# Fitting a helical minibinder to ribosomal protein L7Ae

How does a small protein grip a surface that mixes greasy side chains with polar groups? This site on ribosomal protein L7Ae from Bacillales spans a helix, nearby strands and loops. Its hydrocarbon invites burial, while its charged groups and exposed backbone need partners if they lose their water.

Target sequence: MSNEKARSLNQDSYVIGLKQTTKALMKHNVQMVIIAQDVNIHILSKVLSLAFETGVPIDFRPTRQELGSHYGIEVNATVVALLK

Starting binder, 86 residues: HDLEYLKEHLRELKRIMKRFLRRHGEEPEEELREAERFFSRLMKEIEEVEEEEEGDEEEEEFFIRIIREVARFYNYILRVIRERRQ

A model of the two together, with the target as the first chain:
């Protein structure tokens, strides 16, 4: 209950997927990018490049299923951008 | 095939990180040297794996390790920059 500020806001303060993450990064509106470790190599590489270009920290979750479940997403999530 | 792609992206990531350090770091000479050593080591490790006789599944595990190391190093660089600006 007491930790809902950060975790609840993750659902309200994030975007999902490479396209939306890219848009948010270009607007300098991202606090952190979280990537599933089991995604395609090309997706991982693109997200790293985007984060490096914008100076945004990166975190990982073990799988797309865990990342999706953490943010209450019905399907697996490859990447989530936490918004400022 | 994925290893050659990874090498190409590491070269690009190095360029981006060094540019970021020059623009946003305060006296970043040590961090620039650290970055050069870090990426040179990873590139050498990738080249050694390319010459091995191992199978494709080992390439995926190796790729994930490399990506994790790059991300950890990147986060370290960001922390260093932030601490110097405080």
């Amino acid at each position: 209950m007491s930790n809902e500020k950060a975790r609840s806001l993750n659902q309200d303060s994030y975007v999902i997927g490479l396209k939306q993450t890219t848009k948010a990064l270009m607007k300098h509106n991202v606090q952190m990018v979280i990537i599933a470790q089991d995604v395609n190599i090309h997706i991982l590489s693109k997200v790293l490049s985007l984060a490096f270009e914008t100076g945004v920290p990166i975190d990982f979750r073990p799988t797309r299923q865990e990342l999706g479940s953490h943010y209450g997403i019905e399907v697996n999530a490859t990447v989530v951008a936490l918004l400022k | 095939h994925d290893l050659e792609y990874l090498k190409e992206h590491l070269r690009e990531l190095k360029r981006i990180m060094k540019r970021f350090l020059r623009r946003h770091g305060e006296e970043p000479e040590e961090e620039l040297r650290e970055a050069e050593r870090f990426f040179s080591r990873l590139m050498k490790e990738i080249e050694e794996v390319e010459e091995e006789e191992e199978g494709d599944e080992e390439e995926e595990e190796f790729f994930i390790r490399i990506i994790r190391e790059v991300a950890r190093f990147y986060n370290y660089i960001l922390r260093v920059i932030r601490e110097r600006r405080q």

The binder meets the site with its first and third helices, and each mutant alters the best design so far. All structures and binding effects here are computed estimates, still to be confirmed by experiment.

## L13P

Leu13, in binder helix 1, rests against the target's Leu48, Ser49 and Phe52. Does L13P compromise predicted recognition?

Result: Yes, it is compromised. Proline only grazes Ser49, and contacts around Phe52 rearrange. It probably both removes hydrophobic bulk and strains the helix. Leucine stays.

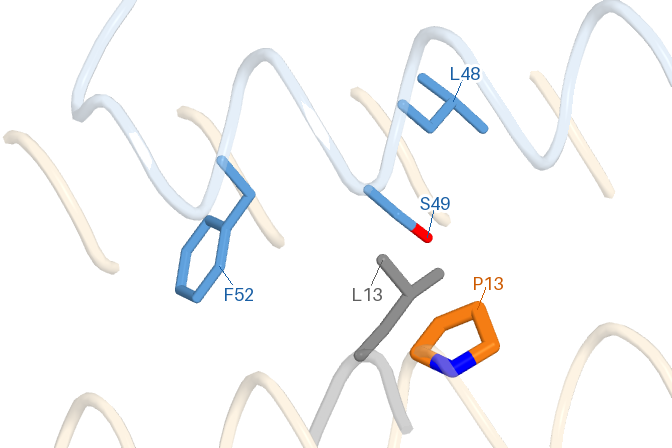
L13P beside Leu48, Ser49 and Phe52, with the old side chain gray, the new one orange and target residues blue. Dashes in these pictures mark polar contacts in a single prediction; only those that persist from model to model count as bonds in the text.

## D2L

Asp2, at the start of helix 1, has no steady target contact. Assume D2L is introduced. Is binding predicted to drop?

Result: No, it is predicted to rise. Leucine reaches the target's Ile41, plausibly a better neighbor for hydrocarbon than for a carboxylate. The change is kept.

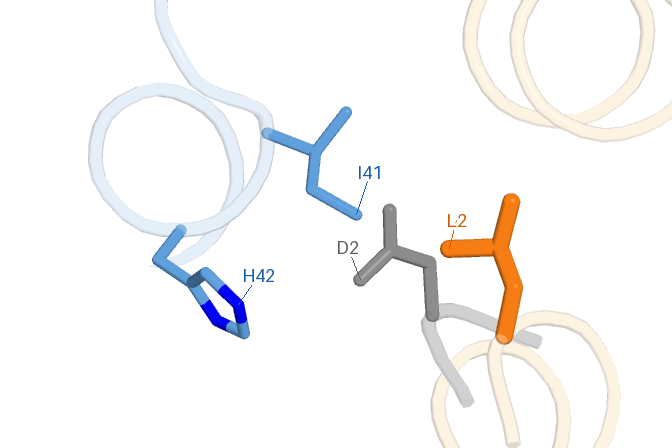
D2L near the target's Ile41 and His42.

## F20Y and V70A

Phe20 in helix 1 touches the target's Gly55, and Val70 in helix 3 touches its Phe52. How does the F20Y/V70A mutant fare against the best design so far?

Result: It fares better in the prediction. Tyr20 still meets Gly55, Ala70 hardly reaches Phe52, and the binder's Tyr74 gains a hydrogen bond to the Phe52 backbone. Neither change can be credited alone, and both carry forward.

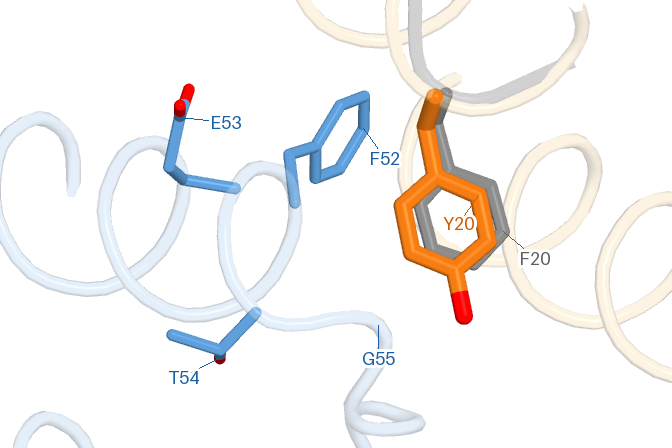
F20Y with the target's Phe52, Glu53, Thr54 and Gly55.

## F63K

Phe63, in helix 3, lies against the target's Ile41. Is predicted binding enhanced by F63K?

Result: No, it is greatly diminished. Lysine still touches Ile41, but a flexible, charged chain probably covers it less well than a ring. Phenylalanine stays.

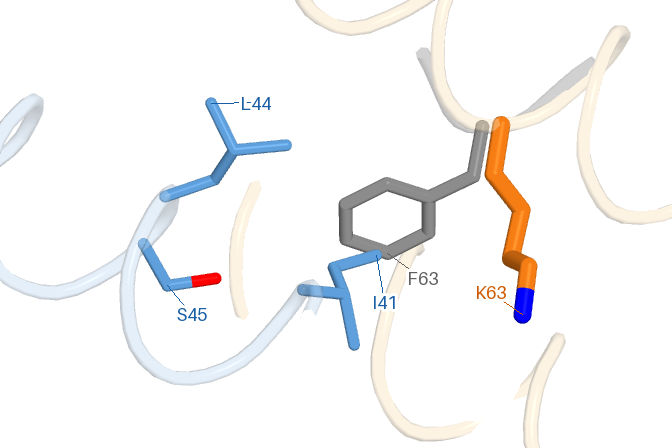
F63K with the target's Ile41, Leu44 and Ser45.

## I67M

Ile67, in helix 3, contacts the target's Leu44 and Leu48. Does I67M compromise modelled recognition?

Result: No, it is about the same. Methionine reaches both leucines, suggesting that either greasy chain serves. Isoleucine is retained.

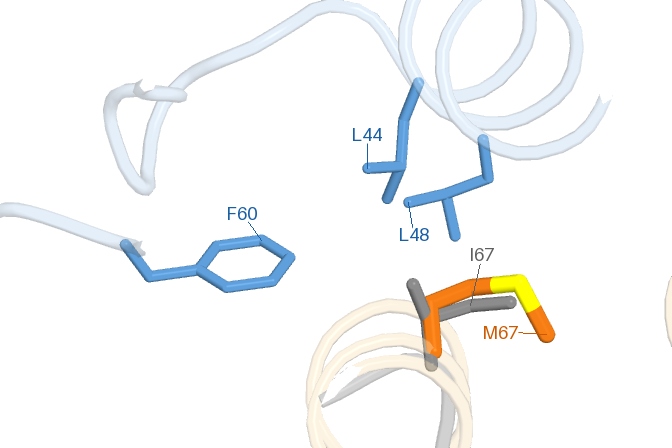
I67M with the target's Leu44, Leu48 and Phe60.

## R82S

Arg82, late in helix 3, hydrogen-bonds to the target's Gly55 backbone. Suppose R82S is made. Is binding predicted to drop?

Result: No, it is predicted to stay level. Serine makes no lasting contact, so this peripheral bond seems to add little. The change is not adopted.

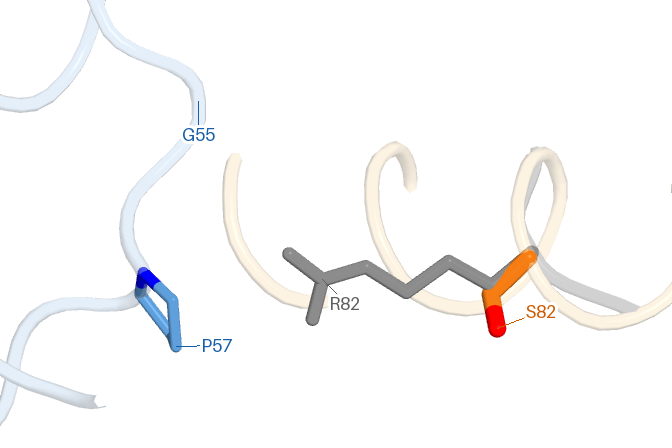
R82S near the target's Gly55 and Pro57.

## Y5N and R82W

Tyr5, in helix 1, covers the target's Ile41, His42 and Ser45, hydrogen-bonding to the last two. Arg82 bonds to the target's Gly55. How does the Y5N/R82W mutant compare?

Result: It is predicted to fare worse and is dropped. Neither new residue holds a target contact. Since serine is tolerated at 82, losing Tyr5 is the likelier cause, though tryptophan may contribute.

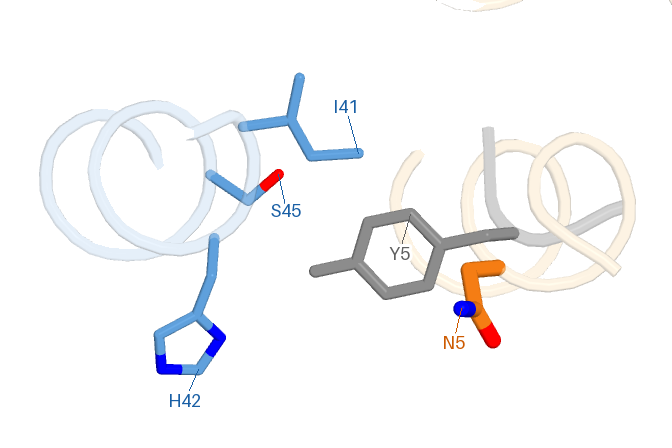
Y5N with the target's Ile41, His42 and Ser45.

## Y5H and R68A

Tyr5 sits on the target's Ile41, His42 and Ser45. Arg68, in helix 3, touches the target's Phe60 and hydrogen-bonds to its Gln37. Does Y5H with R68A enhance predicted binding?

Result: No, it is diminished. His5 only brushes His42 and Ser45, while Ala68 keeps Phe60 but loses Gln37. Either shorter side chain could be responsible, and neither is kept.

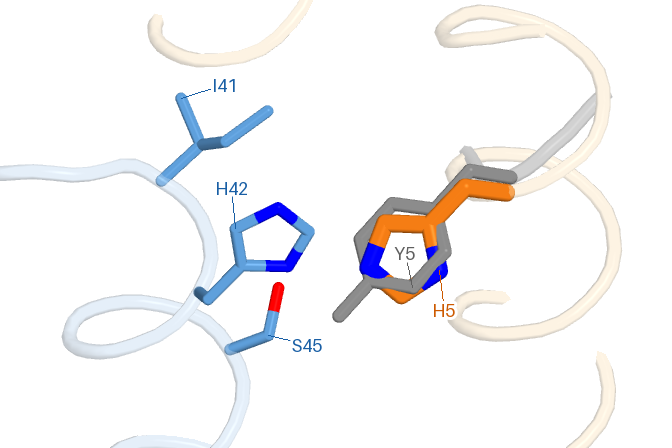
Y5H with the target's Ile41, His42 and Ser45.

## Y20F and R68K

Tyr20 meets the target's Gly55, and Arg68 its Gln37 and Phe60. Do Y20F and R68K compromise predicted recognition?

Result: No, it is essentially unaffected. Phe20 keeps Gly55, and Lys68 touches both partners without the hydrogen bond. That bond and the tyrosine hydroxyl appear dispensable, unless their effects cancel. The pair is not adopted.

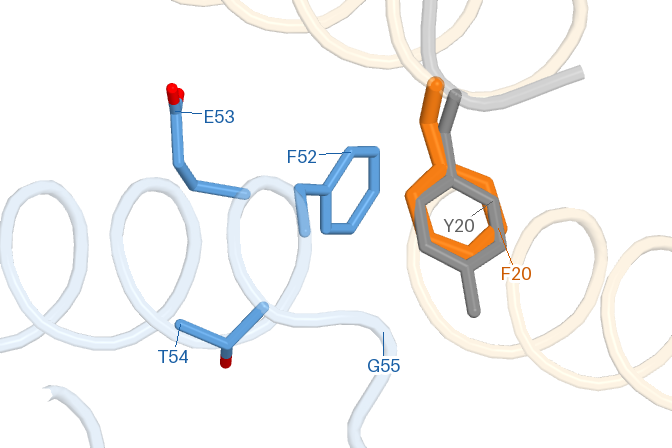
Y20F with the target's Phe52, Glu53, Thr54 and Gly55.

## V49L

Val49, in binder helix 2, has no steady target contact. With V49L, is binding predicted to drop?

Result: No, it should stay about level. Leucine makes no contact either, as expected of a mild swap away from the interface. Valine remains.

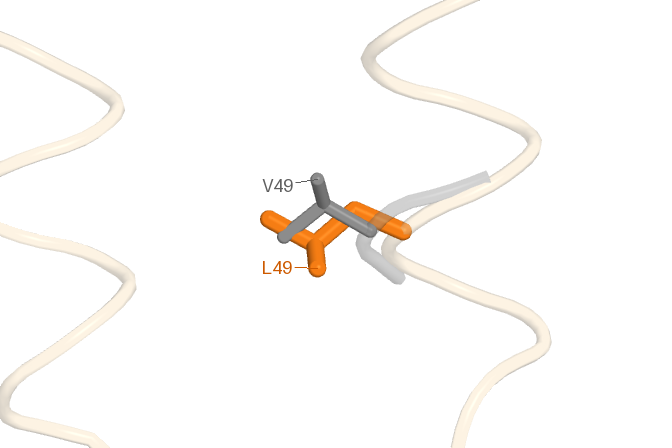
V49L, with no target residue close enough to draw.

## A71I

Ala71, in helix 3, faces the target's strand residues Ile58 and Phe60. How does the A71I mutant fare?

Result: It fares better in the model and is kept. Isoleucine adds the target's Leu48, and the binder's Ile64 and Ile67 now reach Phe60. Filling this hydrophobic space apparently outweighs losing Leu2's contact with Ile41 and some of Tyr74's contacts.

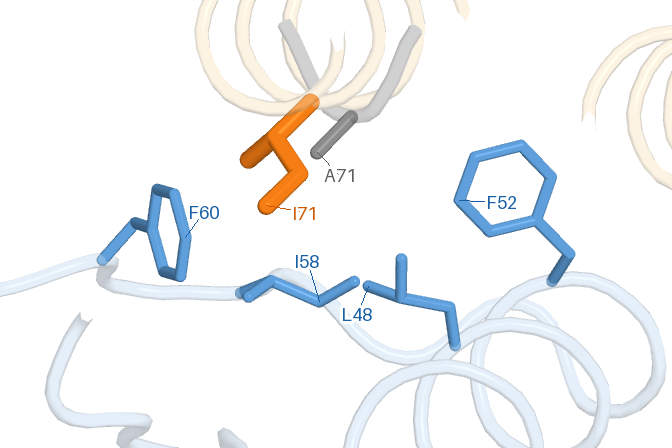
A71I among the target's Leu48, Phe52, Ile58 and Phe60.

## Y5K and I16Y

In helix 1, Tyr5 covers the target's Ile41, His42 and Ser45, while Ile16 touches its Ser49, Phe52 and Glu53. Is predicted binding enhanced by Y5K with I16Y?

Result: No, it falls sharply. Lys5 merely skims Ser45, and Tyr16 loses Ser49. The binder's Leu13 and Met17 also lose contacts, and its Arg19 loses a salt bridge to Glu53. Helix 1 may be unseated by either change or both, and neither is kept.

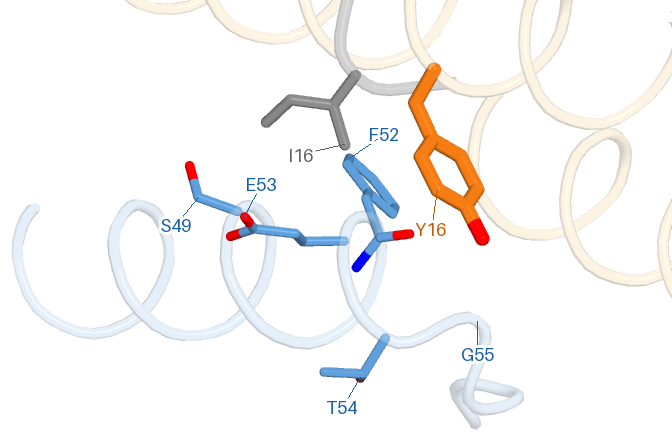
I16Y with the target's Ser49, Phe52, Glu53, Thr54 and Gly55.

## I64H

Ile64, in helix 3, leans on the target's Gln37 and Phe60. Does I64H compromise predicted recognition?

Result: Yes, severely. Histidine scarcely touches Gln37, and both it and the binder's Ile67 lose Phe60. A polar ring seems a poor cover for this greasy spot. Isoleucine stays.

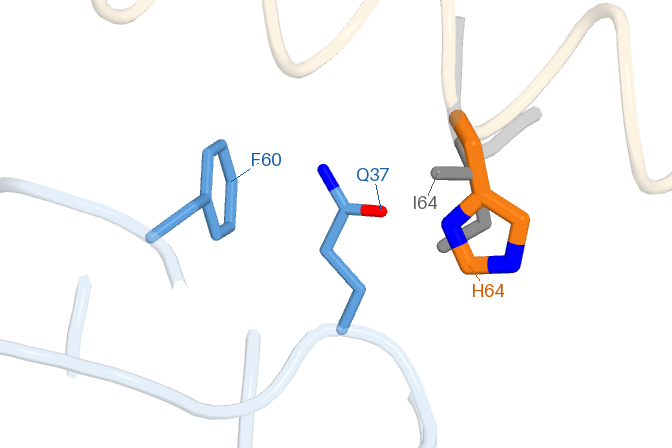
I64H with the target's Gln37 and Phe60.

## A70V

Ala70 makes only glancing contact with the target's Phe52. Assume A70V restores the original valine. Is binding predicted to drop?

Result: No, it is predicted to rise, and valine carries forward. Its branched chain sits against Phe52 again, probably filling a gap. The earlier F20Y/V70A gain may therefore have come despite the alanine, although the background has since changed.

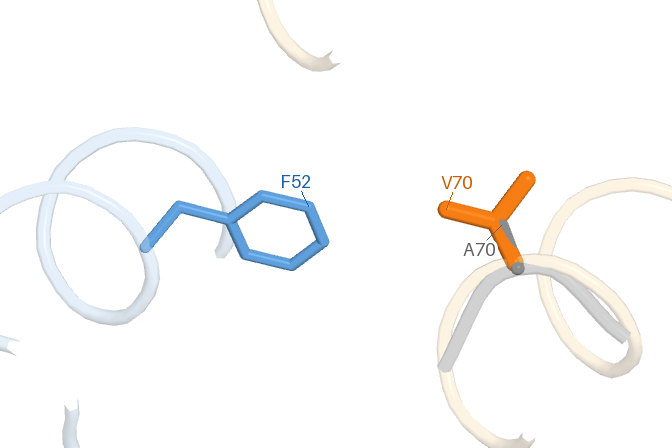
A70V beside the target's Phe52.

## Y5F

Tyr5 covers the target's Ile41 and hydrogen-bonds to its His42 and Ser45. How does the Y5F mutant compare with the best design so far?

Result: It fares about equally in the prediction. Phenylalanine touches all three without hydrogen bonds, while the binder's His9 gains one to Ser45. The large ring seems to matter more than its hydroxyl. Tyrosine is retained.

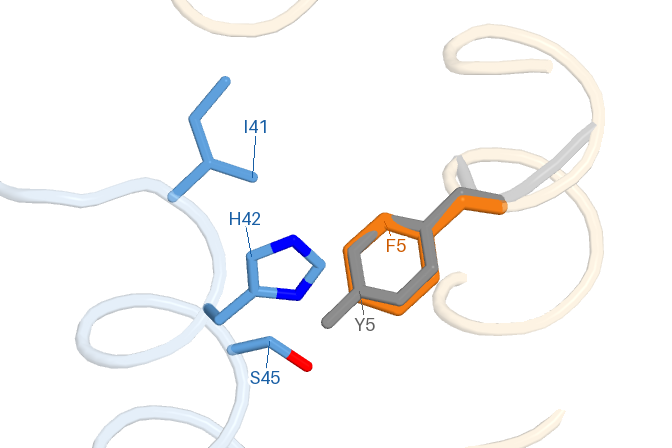
Y5F with the target's Ile41, His42 and Ser45.

## L13F

Leu13 now nestles against the target's Leu48 and Phe52. Is predicted binding enhanced by L13F?

Result: No, it is much diminished. Phenylalanine keeps both partners, but the binder's His9, Ile64 and Arg82 each lose a contact. The ring may be too bulky, shifting the binder. Leucine stays.

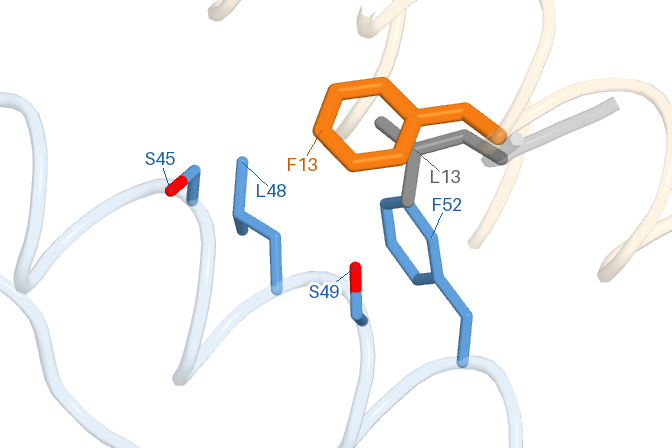
L13F with the target's Ser45, Leu48, Ser49 and Phe52.

## I64R

Ile64 contacts the target's Gln37 and Phe60. Does I64R compromise modelled recognition?

Result: Yes, it does. Arginine hydrogen-bonds to the target's backbone at Gln37 and Val39 and touches Asp38, but gives up Phe60. As with histidine, polarity seems not to repay the lost hydrophobic contact. The change is dropped.

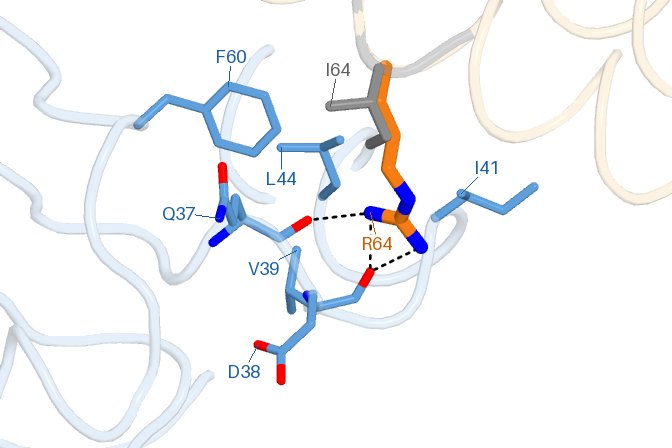
I64R with the target's Gln37, Asp38, Val39, Ile41, Leu44 and Phe60.

## H9F and I71V

His9, in helix 1, touches the target's Ser45 and Leu48, and Ile71 its Leu48, Ile58 and Phe60. Suppose H9F and I71V are introduced. Is binding predicted to drop?

Result: No, it is predicted to hold level. Phe9 keeps both partners, while Val71 loses Leu48. Both changes may be tolerated, or one may offset the other. Neither is adopted.

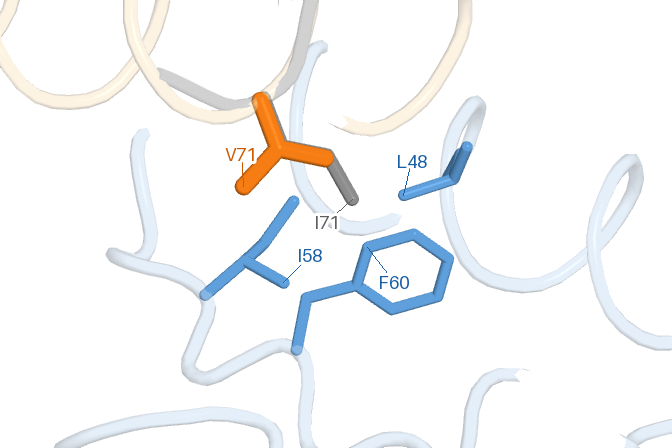
I71V with the target's Leu48, Ile58 and Phe60.

## The best design

The best design carries D2L, F20Y and A71I, with valine restored at 70. It is predicted to bind far better than the start, with a confidently modelled interface.

Final sequence: HLLEYLKEHLRELKRIMKRYLRRHGEEPEEELREAERFFSRLMKEIEEVEEEEEGDEEEEEFFIRIIREVIRFYNYILRVIRERRQ

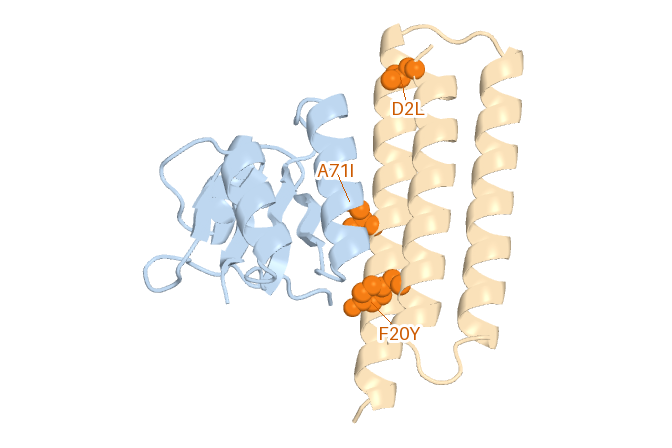
The final complex, target pale blue and binder pale orange, with side chains that differ from the start as orange spheres.

## What does this target want from a binder?

The predictions favor closely fitted hydrophobic side chains over the target's Leu48, Phe52, Ile58 and Phe60: leucine at binder position 13, isoleucine at 64 and 71, valine at 70, and isoleucine or methionine at 67. Around the target's Ile41, they favor tyrosine or phenylalanine at 5 and phenylalanine at 63. Leucine at 2 also helps, though its contact does not persist.

In the final model, the binder's Tyr74 and Asn75 hydrogen-bond to target backbone, Leu78 covers the loop at Gly55, and Arg19 pairs with the target's Glu53, but none of these is varied. The hydrogen bonds from binder positions 5, 68 and 82 appear expendable.

The predictions argue against proline or phenylalanine at 13, lysine at 63, and histidine or arginine at 64. Polar replacements for the ring at 5 and tyrosine at 16 also look unfavorable, though they appear only in paired changes.